# Fitting a helical minibinder to a sensor histidine kinase

A surface that mixes nonpolar and charged groups poses a double problem. A binder can gain by shielding the nonpolar groups from water, but any polar group it covers loses its hydration and may need a new partner. The target here presents such a surface, formed by helices and an adjoining loop. It comes from a PAS/PAC sensor hybrid histidine kinase of the Burkholderiaceae, and the binder is a 94-residue miniprotein. All structures and binding outcomes below are computational estimates, and none has been measured.

Target sequence: MIRALLVDDDVGPLEAIREVFEIHGFQVIVSNNGKSGLNEALQSLPDLVLTDWEMPQLDGVSLCRALRGNPRFGGVPLILISGKSPPPDGHLWDVFFKKPVDIRALEEVIRRLKRRRTD

Starting binder: PIFTALGERFLERIERLEASGSRADRRFAADPARFRFYIDQFRRNFGGDTSELDRLLPAAERAAADSDSNRLFFLLLRLARALFRAFRRAERDR

Modelled complex:
């Protein structure tokens, strides 16, 4: 079973995003801040992480940086979402979506990332 | 079709919360912002007529602000059904 970790403090759009992943066969784990998201990633070792950028305490860019610095996550796709333009540290994530996340575009990314993992 | 599946799952959740009778569950389901995301998805992906949705959502937001729980829930059910039908029609015609 492939596992997705979703990290976002805004529950409304997160619910729809979770359902998209579930429809595509992911087991979904949800965290509502960056610190709990990092702890969850280290415990469950998800196959994919999607995180919001603007979060209190540990933001999504900082979360991506922590995961990129950990060899256990070297092959784990990281998706960053934000209401703002992408930050300058574009090498820290694999995919960026500006909010609101387009569900059709997200579905295409999910299919592409699943193919890469089975290689 | 992803949007038909999403619309159906969302409608079923609202209907299940109606059946539950829980006030806390009904308040959670009654957040009109959940519908705004799906309406934006419909407009963005299909460019279709959203007139009914655009009329129902502000009415639901007004009912929420007035703490009119019965009217709010009635409007949210109508909204969820309208949204599901809009997604289903749009994906079938595509």
């Amino acid at each position: 079973m492939i596992r997705a970790l979703l990290v976002d403090d805004d529950v409304g759009p997160l619910e729809a995003i979770r359902e998209v992943f579930e429809i595509h066969g992911f087991q979904v784990i949800v965290s509502n801040n960056g610190k709990s998201g990092l702890n969850e990633a280290l415990q469950s070792l998800p196959d994919l992480v999607l995180t919001d950028w603007e979060m209190p305490q540990l933001d999504g860019v900082s979360l991506c940086r922590a995961l990129r610095g950990n060899p256990r996550f070297g092959g784990v796709p990281l998706i960053l979402i934000s209401g703002k333009s992408p930050p300058p540290d574009g090498h820290l994530w694999d995919v960026f979506f500006k909010k609101p996340v387009d569900i059709r575009a997200l579905e295409e990314v999910i299919r592409r990332l699943k193919r890469r993992r089975t290689d | 079709p992803i949007f038909t599946a999403l619309g159906e799952r969302f409608l079923e959740r609202i209907e299940r919360l109606e059946a539950s009778g829980s006030r806390a569950d009904r308040r959670f389901a009654a957040d009109p912002a959940r519908f705004r995301f799906y309406i934006d998805q419909f407009r963005r992906n299909f460019g279709g007529d959203t007139s009914e949705l655009d009329r129902l959502l502000p009415a639901a937001e007004r009912a929420a602000a007035d703490s009119d729980s019965n009217r709010l829930f009635f409007l949210l059910l109508r909204l969820a059904r309208a949204l599901f039908r809009a997604f289903r029609r749009a994906e079938r015609d595509r």

The binder approaches mainly through helices 1 and 2. Each step makes one or more substitutions in the baseline, the best design so far, and is compared with it. Only a predicted improvement replaces the baseline.

## The contact helices and the binder's C-terminus

Step 1, Ala33Ser in helix 2, is predicted to be neutral, so alanine stays. Neither side chain touches the target consistently, which probably explains why the added hydroxyl matters so little.

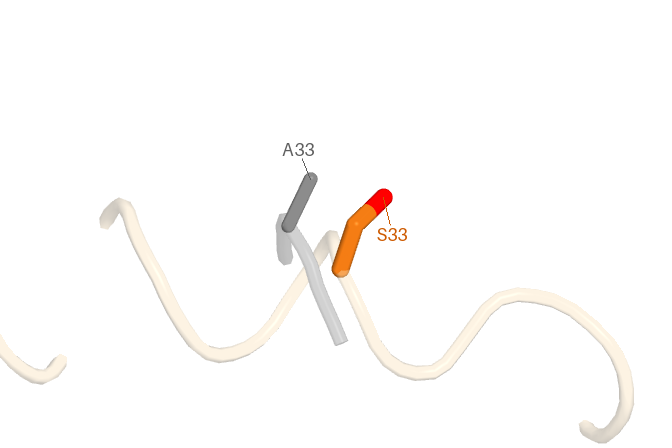
Ala33Ser, with no target residue near enough to draw; close-ups show the old side chain in gray, the new one in orange and target residues in blue. Here and below, any dashes link polar atoms that lie close in one sampled model; the text goes by what most predictions agree on, which may be fewer bonds.

Step 2 pairs Ile2Thr with Phe3His, and predicted affinity is much lower. In the baseline these helix 1 residues cover a largely nonpolar patch: Ile2 meets target Val20, Ile23, Ile103 and Glu107, while Phe3 lies against target Ile103 and Arg104. The variant has no reliable modelled placement. Both replacements are smaller and more polar, so either could weaken that cover.

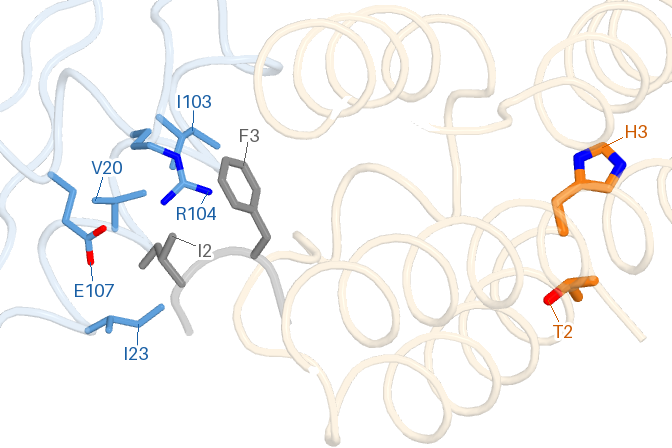
Ile2Thr and Phe3His overlaid on the baseline pose, with target Val20, Ile23, Ile103, Arg104 and Glu107.

Step 3 combines Ala5Gln, Arg44Asn and Arg94Glu, a set predicted to be beneficial. At the binder's C-terminus, Arg94 places a positive charge near target Arg104, whereas Glu94 forms a salt bridge with it. Gln5 rests on target Ile23, which alanine only grazes, and binder Phe46 gains contact with Arg104. Asn44 gives up the arginine's contact with target Asp102. Turning repulsion into attraction is a plausible source of the gain, though no substitution is tested alone. All three enter the baseline.

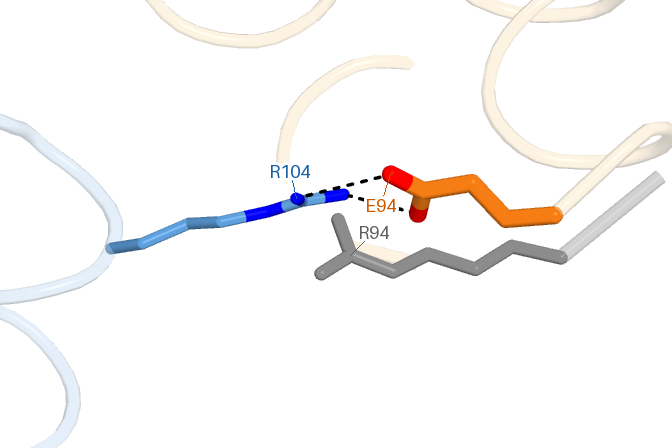
Arg94Glu beside target Arg104.

Step 4, with Leu6Glu, Phe46His and Glu94Gln, scores far below this baseline in the predictions. Binder Leu6 normally nestles among target Glu19, Val20, Ile23 and Ile103, where a carboxylate would face nonpolar groups and a like charge. The other substitutions alter Phe46's contact with target Arg104 and remove the charge that pairs with it. No dependable complex emerges to separate these effects.

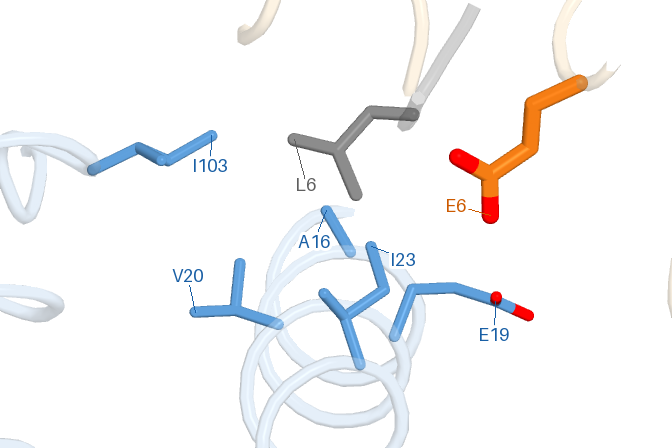
Leu6Glu overlaid on the baseline pose, with target Ala16, Glu19, Val20, Ile23 and Ile103.

## Helix 2 and the target loop

In step 5, Gln41Phe and Glu91Asp together are predicted to be strongly deleterious, and the binder's position becomes uncertain. Binder Gln41 hydrogen-bonds to the backbone of target Val101 and Ile103, which a phenyl ring cannot do. Since Glu91 in helix 4 only brushes target Arg104, position 41 is the likelier cause.

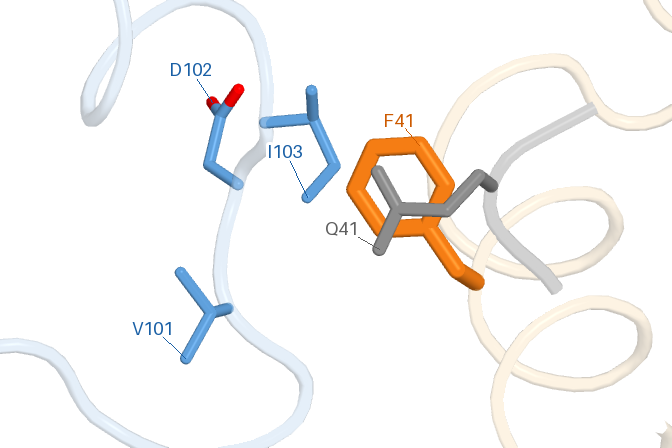
Gln41Phe beside target Val101, Asp102 and Ile103.

Step 6 makes Gln41Asn alone, and predicted affinity is higher. Asparagine keeps the backbone hydrogen bonds and the packing against target Ile103, while binder Phe37 gains contact with target Val101. An amide on a shorter tether may let helix 2 settle more snugly, and it has less flexibility to lose on binding. Asn41 is carried forward.

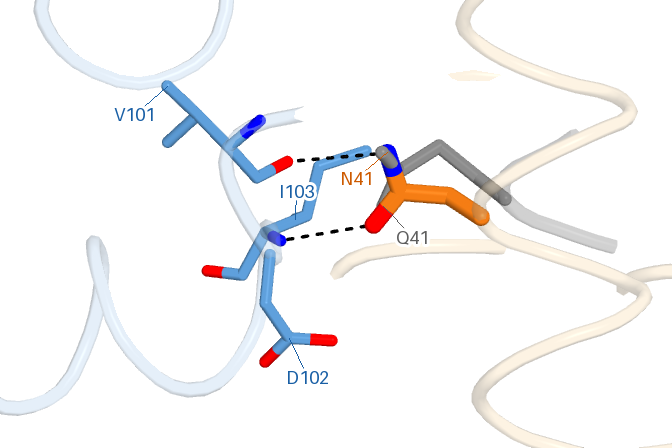
Gln41Asn beside target Val101, Asp102 and Ile103.

Step 7 introduces Phe37Met and Asn45Gln, and the variant is predicted to score below the baseline. The binder's Phe37 ring spans target Pro13, Ala16, Pro100, Val101 and Ile103; methionine reaches target Ile17 but loses both prolines. Gln45 preserves the hydrogen bond to target Asp102 and adds contact with target Arg104. Proline rings stack well on aromatic faces, so the lost ring is a reasonable suspect, although Gln45 may contribute.

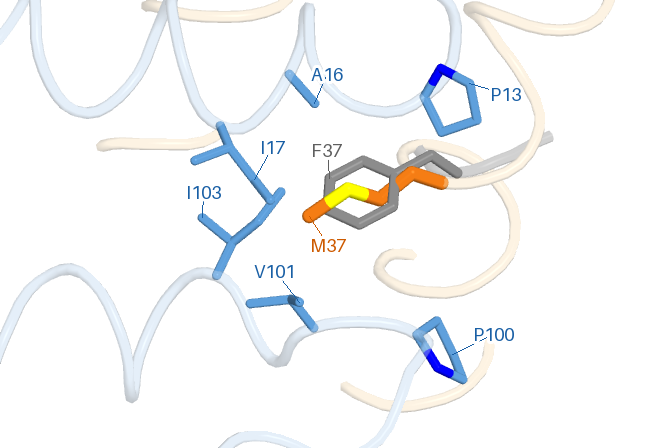
Phe37Met among target Pro13, Ala16, Ile17, Pro100, Val101 and Ile103.

## The nonpolar patch and its borders

Phe3Tyr, the sole substitution in step 8, is predicted to be deleterious. Both rings lie against target Ile103 and Arg104, so the contacts do not explain the decline. Possibly the hydroxyl loses some hydration without finding a partner.

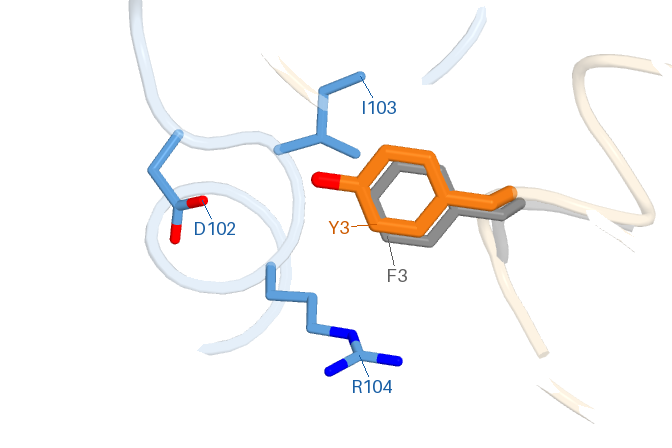
Phe3Tyr beside target Asp102, Ile103 and Arg104.

With Phe3Asp, Arg34Thr and Glu94Asp in step 9, predicted affinity is far lower and no binding arrangement is well defined. Asp3 replaces a ring on target Ile103 with a small charged group, probably the most disruptive change. Binder Arg34 only skims target Gly12, Glu15 and Ala16, and Asp94 retains its charge, though with less reach.

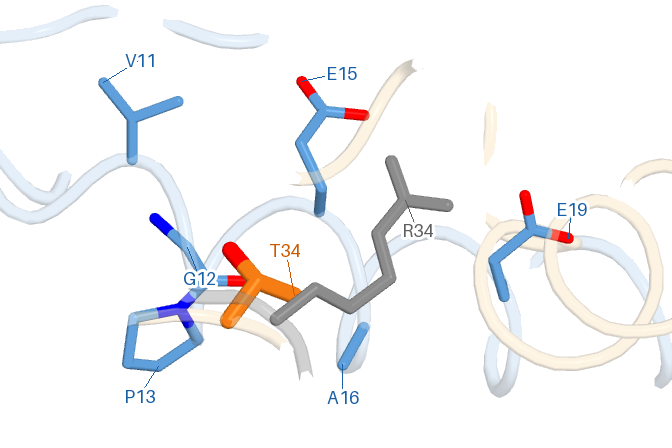
Arg34Thr overlaid on the baseline pose, with target Val11, Gly12, Pro13, Glu15, Ala16 and Glu19.

Step 10 brings together Leu6Asp, Tyr38Val and Asp40Ile and is predicted to be highly deleterious, again without a trustworthy pose. A carboxylate once more replaces the binder's Leu6, and valine offers less surface than Tyr38, which covers target Ala16 and Ile103. Either could undermine the nonpolar core. Binder Asp40 has only marginal contact with target Pro100.

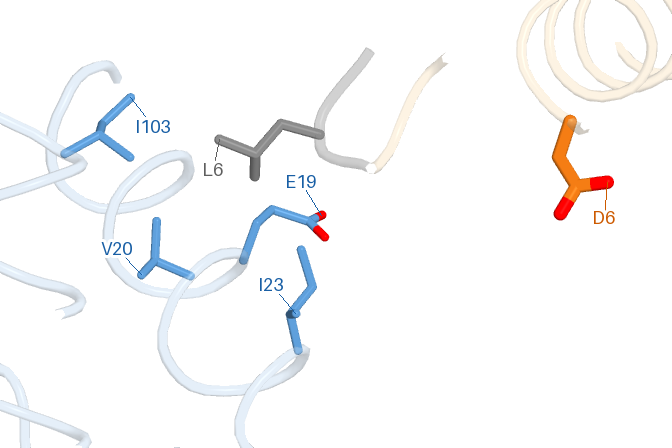
Leu6Asp overlaid on the baseline pose, with target Glu19, Val20, Ile23 and Ile103.

Step 11 tests Asn41Leu, which scores far below the baseline in the predictions. Leucine is close to asparagine in size, but it loses the hydrogen bonds to the backbone of target Val101 and Ile103 and only grazes Ile103. The effect spreads: binder Leu6 loses target Ile23 and Ile103, and Phe37 loses target Pro100, although Ile2 picks up target Val20. The amide appears to hold the surrounding packing in register.

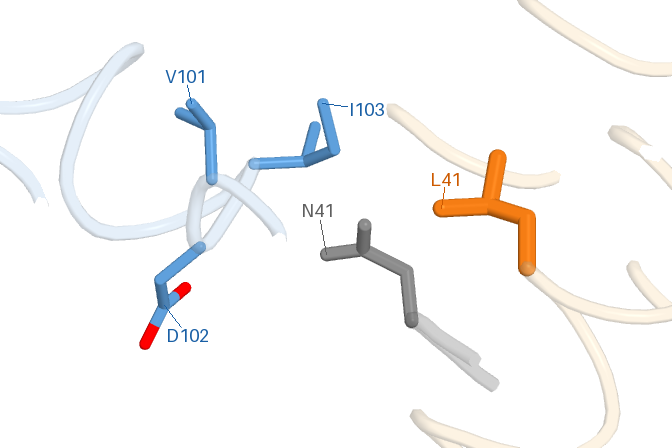
Asn41Leu beside target Val101, Asp102 and Ile103.

For step 12, comprising Ile2Arg, Tyr38Arg and Asp40Glu, predicted affinity is much lower, and the model cannot place the binder with confidence. Binder Ile2 and Tyr38 both shield target Ile103. Arginines here would bring strongly hydrated groups onto nonpolar surface, a cost that nearby target Glu107 may be unable to offset. Asp40Glu is chemically the mildest change.

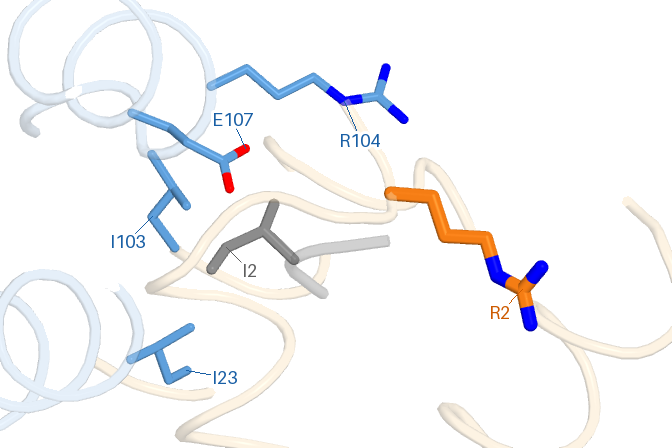
Ile2Arg overlaid on the baseline pose, with target Ile23, Ile103, Arg104 and Glu107.

## The acidic helix and its neighbors

Step 13 consists of Arg34His, Asn45Gln and Glu94Asp, and the combination is predicted to be strongly deleterious. Yet His34 packs against target Gly12, Glu15 and Ala16, Gln45 still hydrogen-bonds to target Asp102, and Asp94 still pairs with target Arg104. Binder Phe37 does lose target Pro100, but the contacts hardly account for so large a drop.

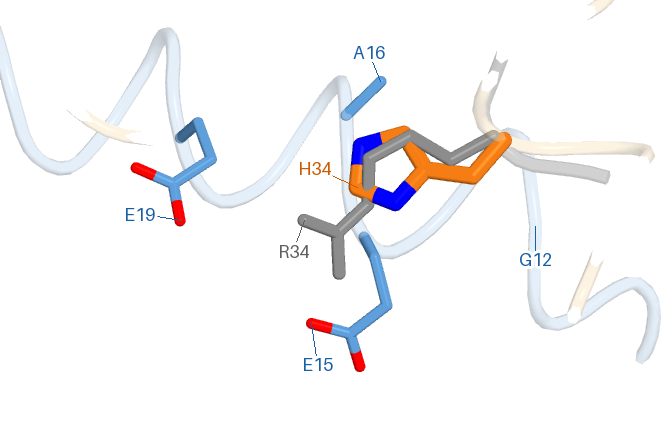
Arg34His beside target Gly12, Glu15, Ala16 and Glu19.

Step 14, Asp40Pro, leaves predicted affinity about the same, and the baseline keeps aspartate. Proline makes fuller contact with target Pro100, while binder Phe37 trades that residue for target Ile17. The salt bridge to target Glu19 passes from binder Arg9 to Arg34. These gains and losses may simply cancel.

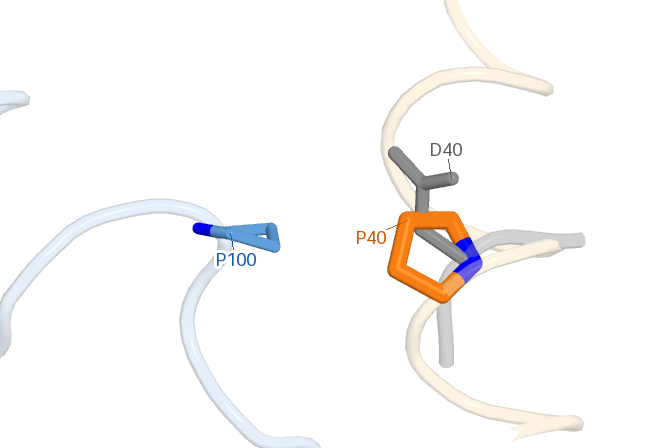
Asp40Pro beside target Pro100.

Step 15 joins Arg9Lys with Glu91Phe, and predicted affinity is far lower. Binder Arg9 forms salt bridges with target Glu19 and Glu22; lysine keeps the contact with target Ile23 but neither bridge. The broad guanidinium group may span the carboxylates in a way that an ammonium group cannot. Phe91 has no lasting target contact, but it removes a negative charge near target Arg104 and may share responsibility.

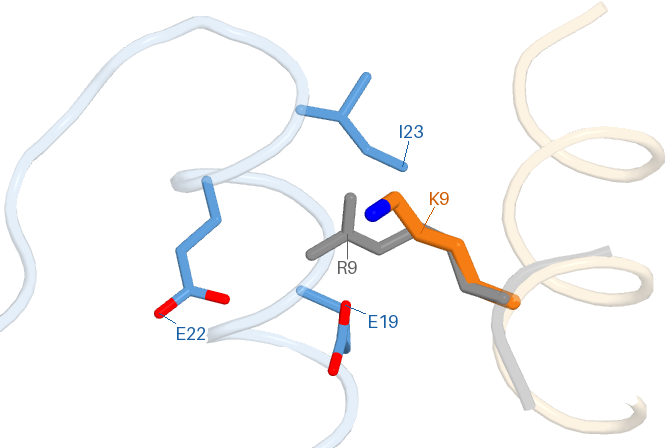
Arg9Lys beside target Glu19, Glu22 and Ile23.

Arg9His, Phe37His and Asn41Ser make up step 16, which is predicted to score far below the baseline and yields no credible pose. His9 is short and mostly uncharged for pairing with the target glutamates, His37 is more polar than the ring it replaces, and Ser41 may not reach the target backbone. Any of these could contribute.

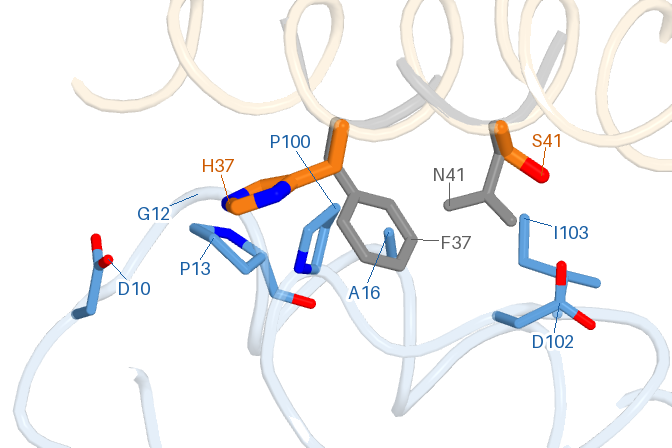
Phe37His and Asn41Ser overlaid on the baseline pose, with target Asp10, Gly12, Pro13, Ala16, Pro100, Asp102 and Ile103.

Step 17 makes Leu6Pro alone and is predicted to be severely deleterious, leaving the binder's placement unresolved. Proline lacks leucine's reach toward target Val20, Ile23 and Ile103, and it has no backbone NH to support helix 1. Both lost packing and helix distortion are plausible causes.

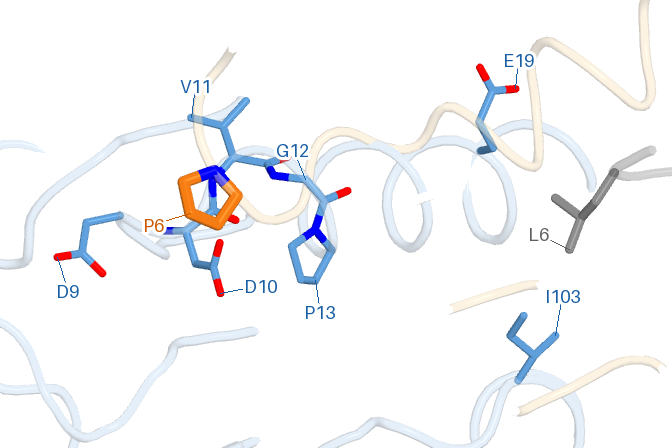
Leu6Pro overlaid on the baseline pose, with target Asp9, Asp10, Val11, Gly12, Pro13, Glu19 and Ile103.

In step 18, Arg34Met and Phe35Ala give a higher predicted affinity. Methionine settles against target Gly12, Glu15 and Ala16, which arginine only skims, and binder Ala30 gains contact with target Val11. A flexible nonpolar chain may suit this shallow surface. However, His34 reaches the same residues in a much poorer variant, so contact alone is not sufficient. Position 35 makes no consistent target contact with either side chain but could affect how helix 2 sits. Both substitutions are kept.

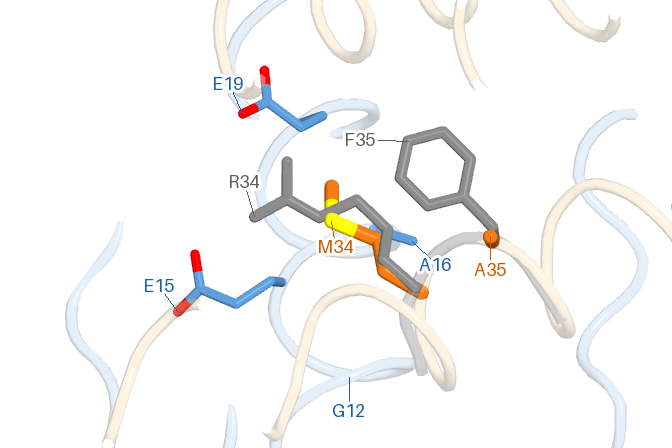
Arg34Met and Phe35Ala, with target Gly12, Glu15, Ala16 and Glu19.

## What the target wants

The best design is that of step 18, carrying Ala5Gln, Arg34Met, Phe35Ala, Gln41Asn, Arg44Asn and Arg94Glu. Its predicted affinity is far higher than that of the starting binder, and its interface is modelled with confidence.

Final binder: PIFTQLGERFLERIERLEASGSRADRRFAADPAMARFYIDNFRNNFGGDTSELDRLLPAAERAAADSDSNRLFFLLLRLARALFRAFRRAERDE

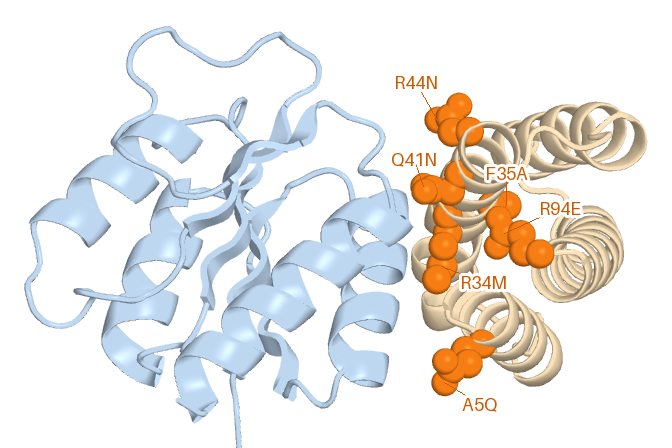
The whole final complex, with the target pale blue, the binder pale orange and side chains that differ from the start as orange spheres.

The predictions favor a nonpolar cover over target Ile103 and its neighbors Ala16, Val20 and Ile23, supplied by binder Ile2, Phe3, Leu6, Phe37 and Tyr38. Within this cover they favor an amide at binder position 41, asparagine over glutamine, to hydrogen-bond to the backbone of target Val101 and Ile103. Single substitutions support the choices at positions 3, 6 and 41; the others rest on combined changes.

Around the rim, the favored design complements the target's polar groups. Binder Arg9 pairs with target Glu19 and Glu22, binder Arg13 with target Glu15, binder Asn45 with target Asp102, and binder Glu94 with target Arg104. Binder Met34, introduced together with Ala35, covers the surface by target Gly12 and Ala16. Positions 33 and 40 each tolerate the one substitution tested there alone.

The predictions argue against charged or more polar side chains on the nonpolar patch, even tyrosine at binder position 3. They also disfavor proline at position 6, a nonpolar residue at 41 and, less certainly, a replacement for arginine at 9 or a positive charge facing target Arg104.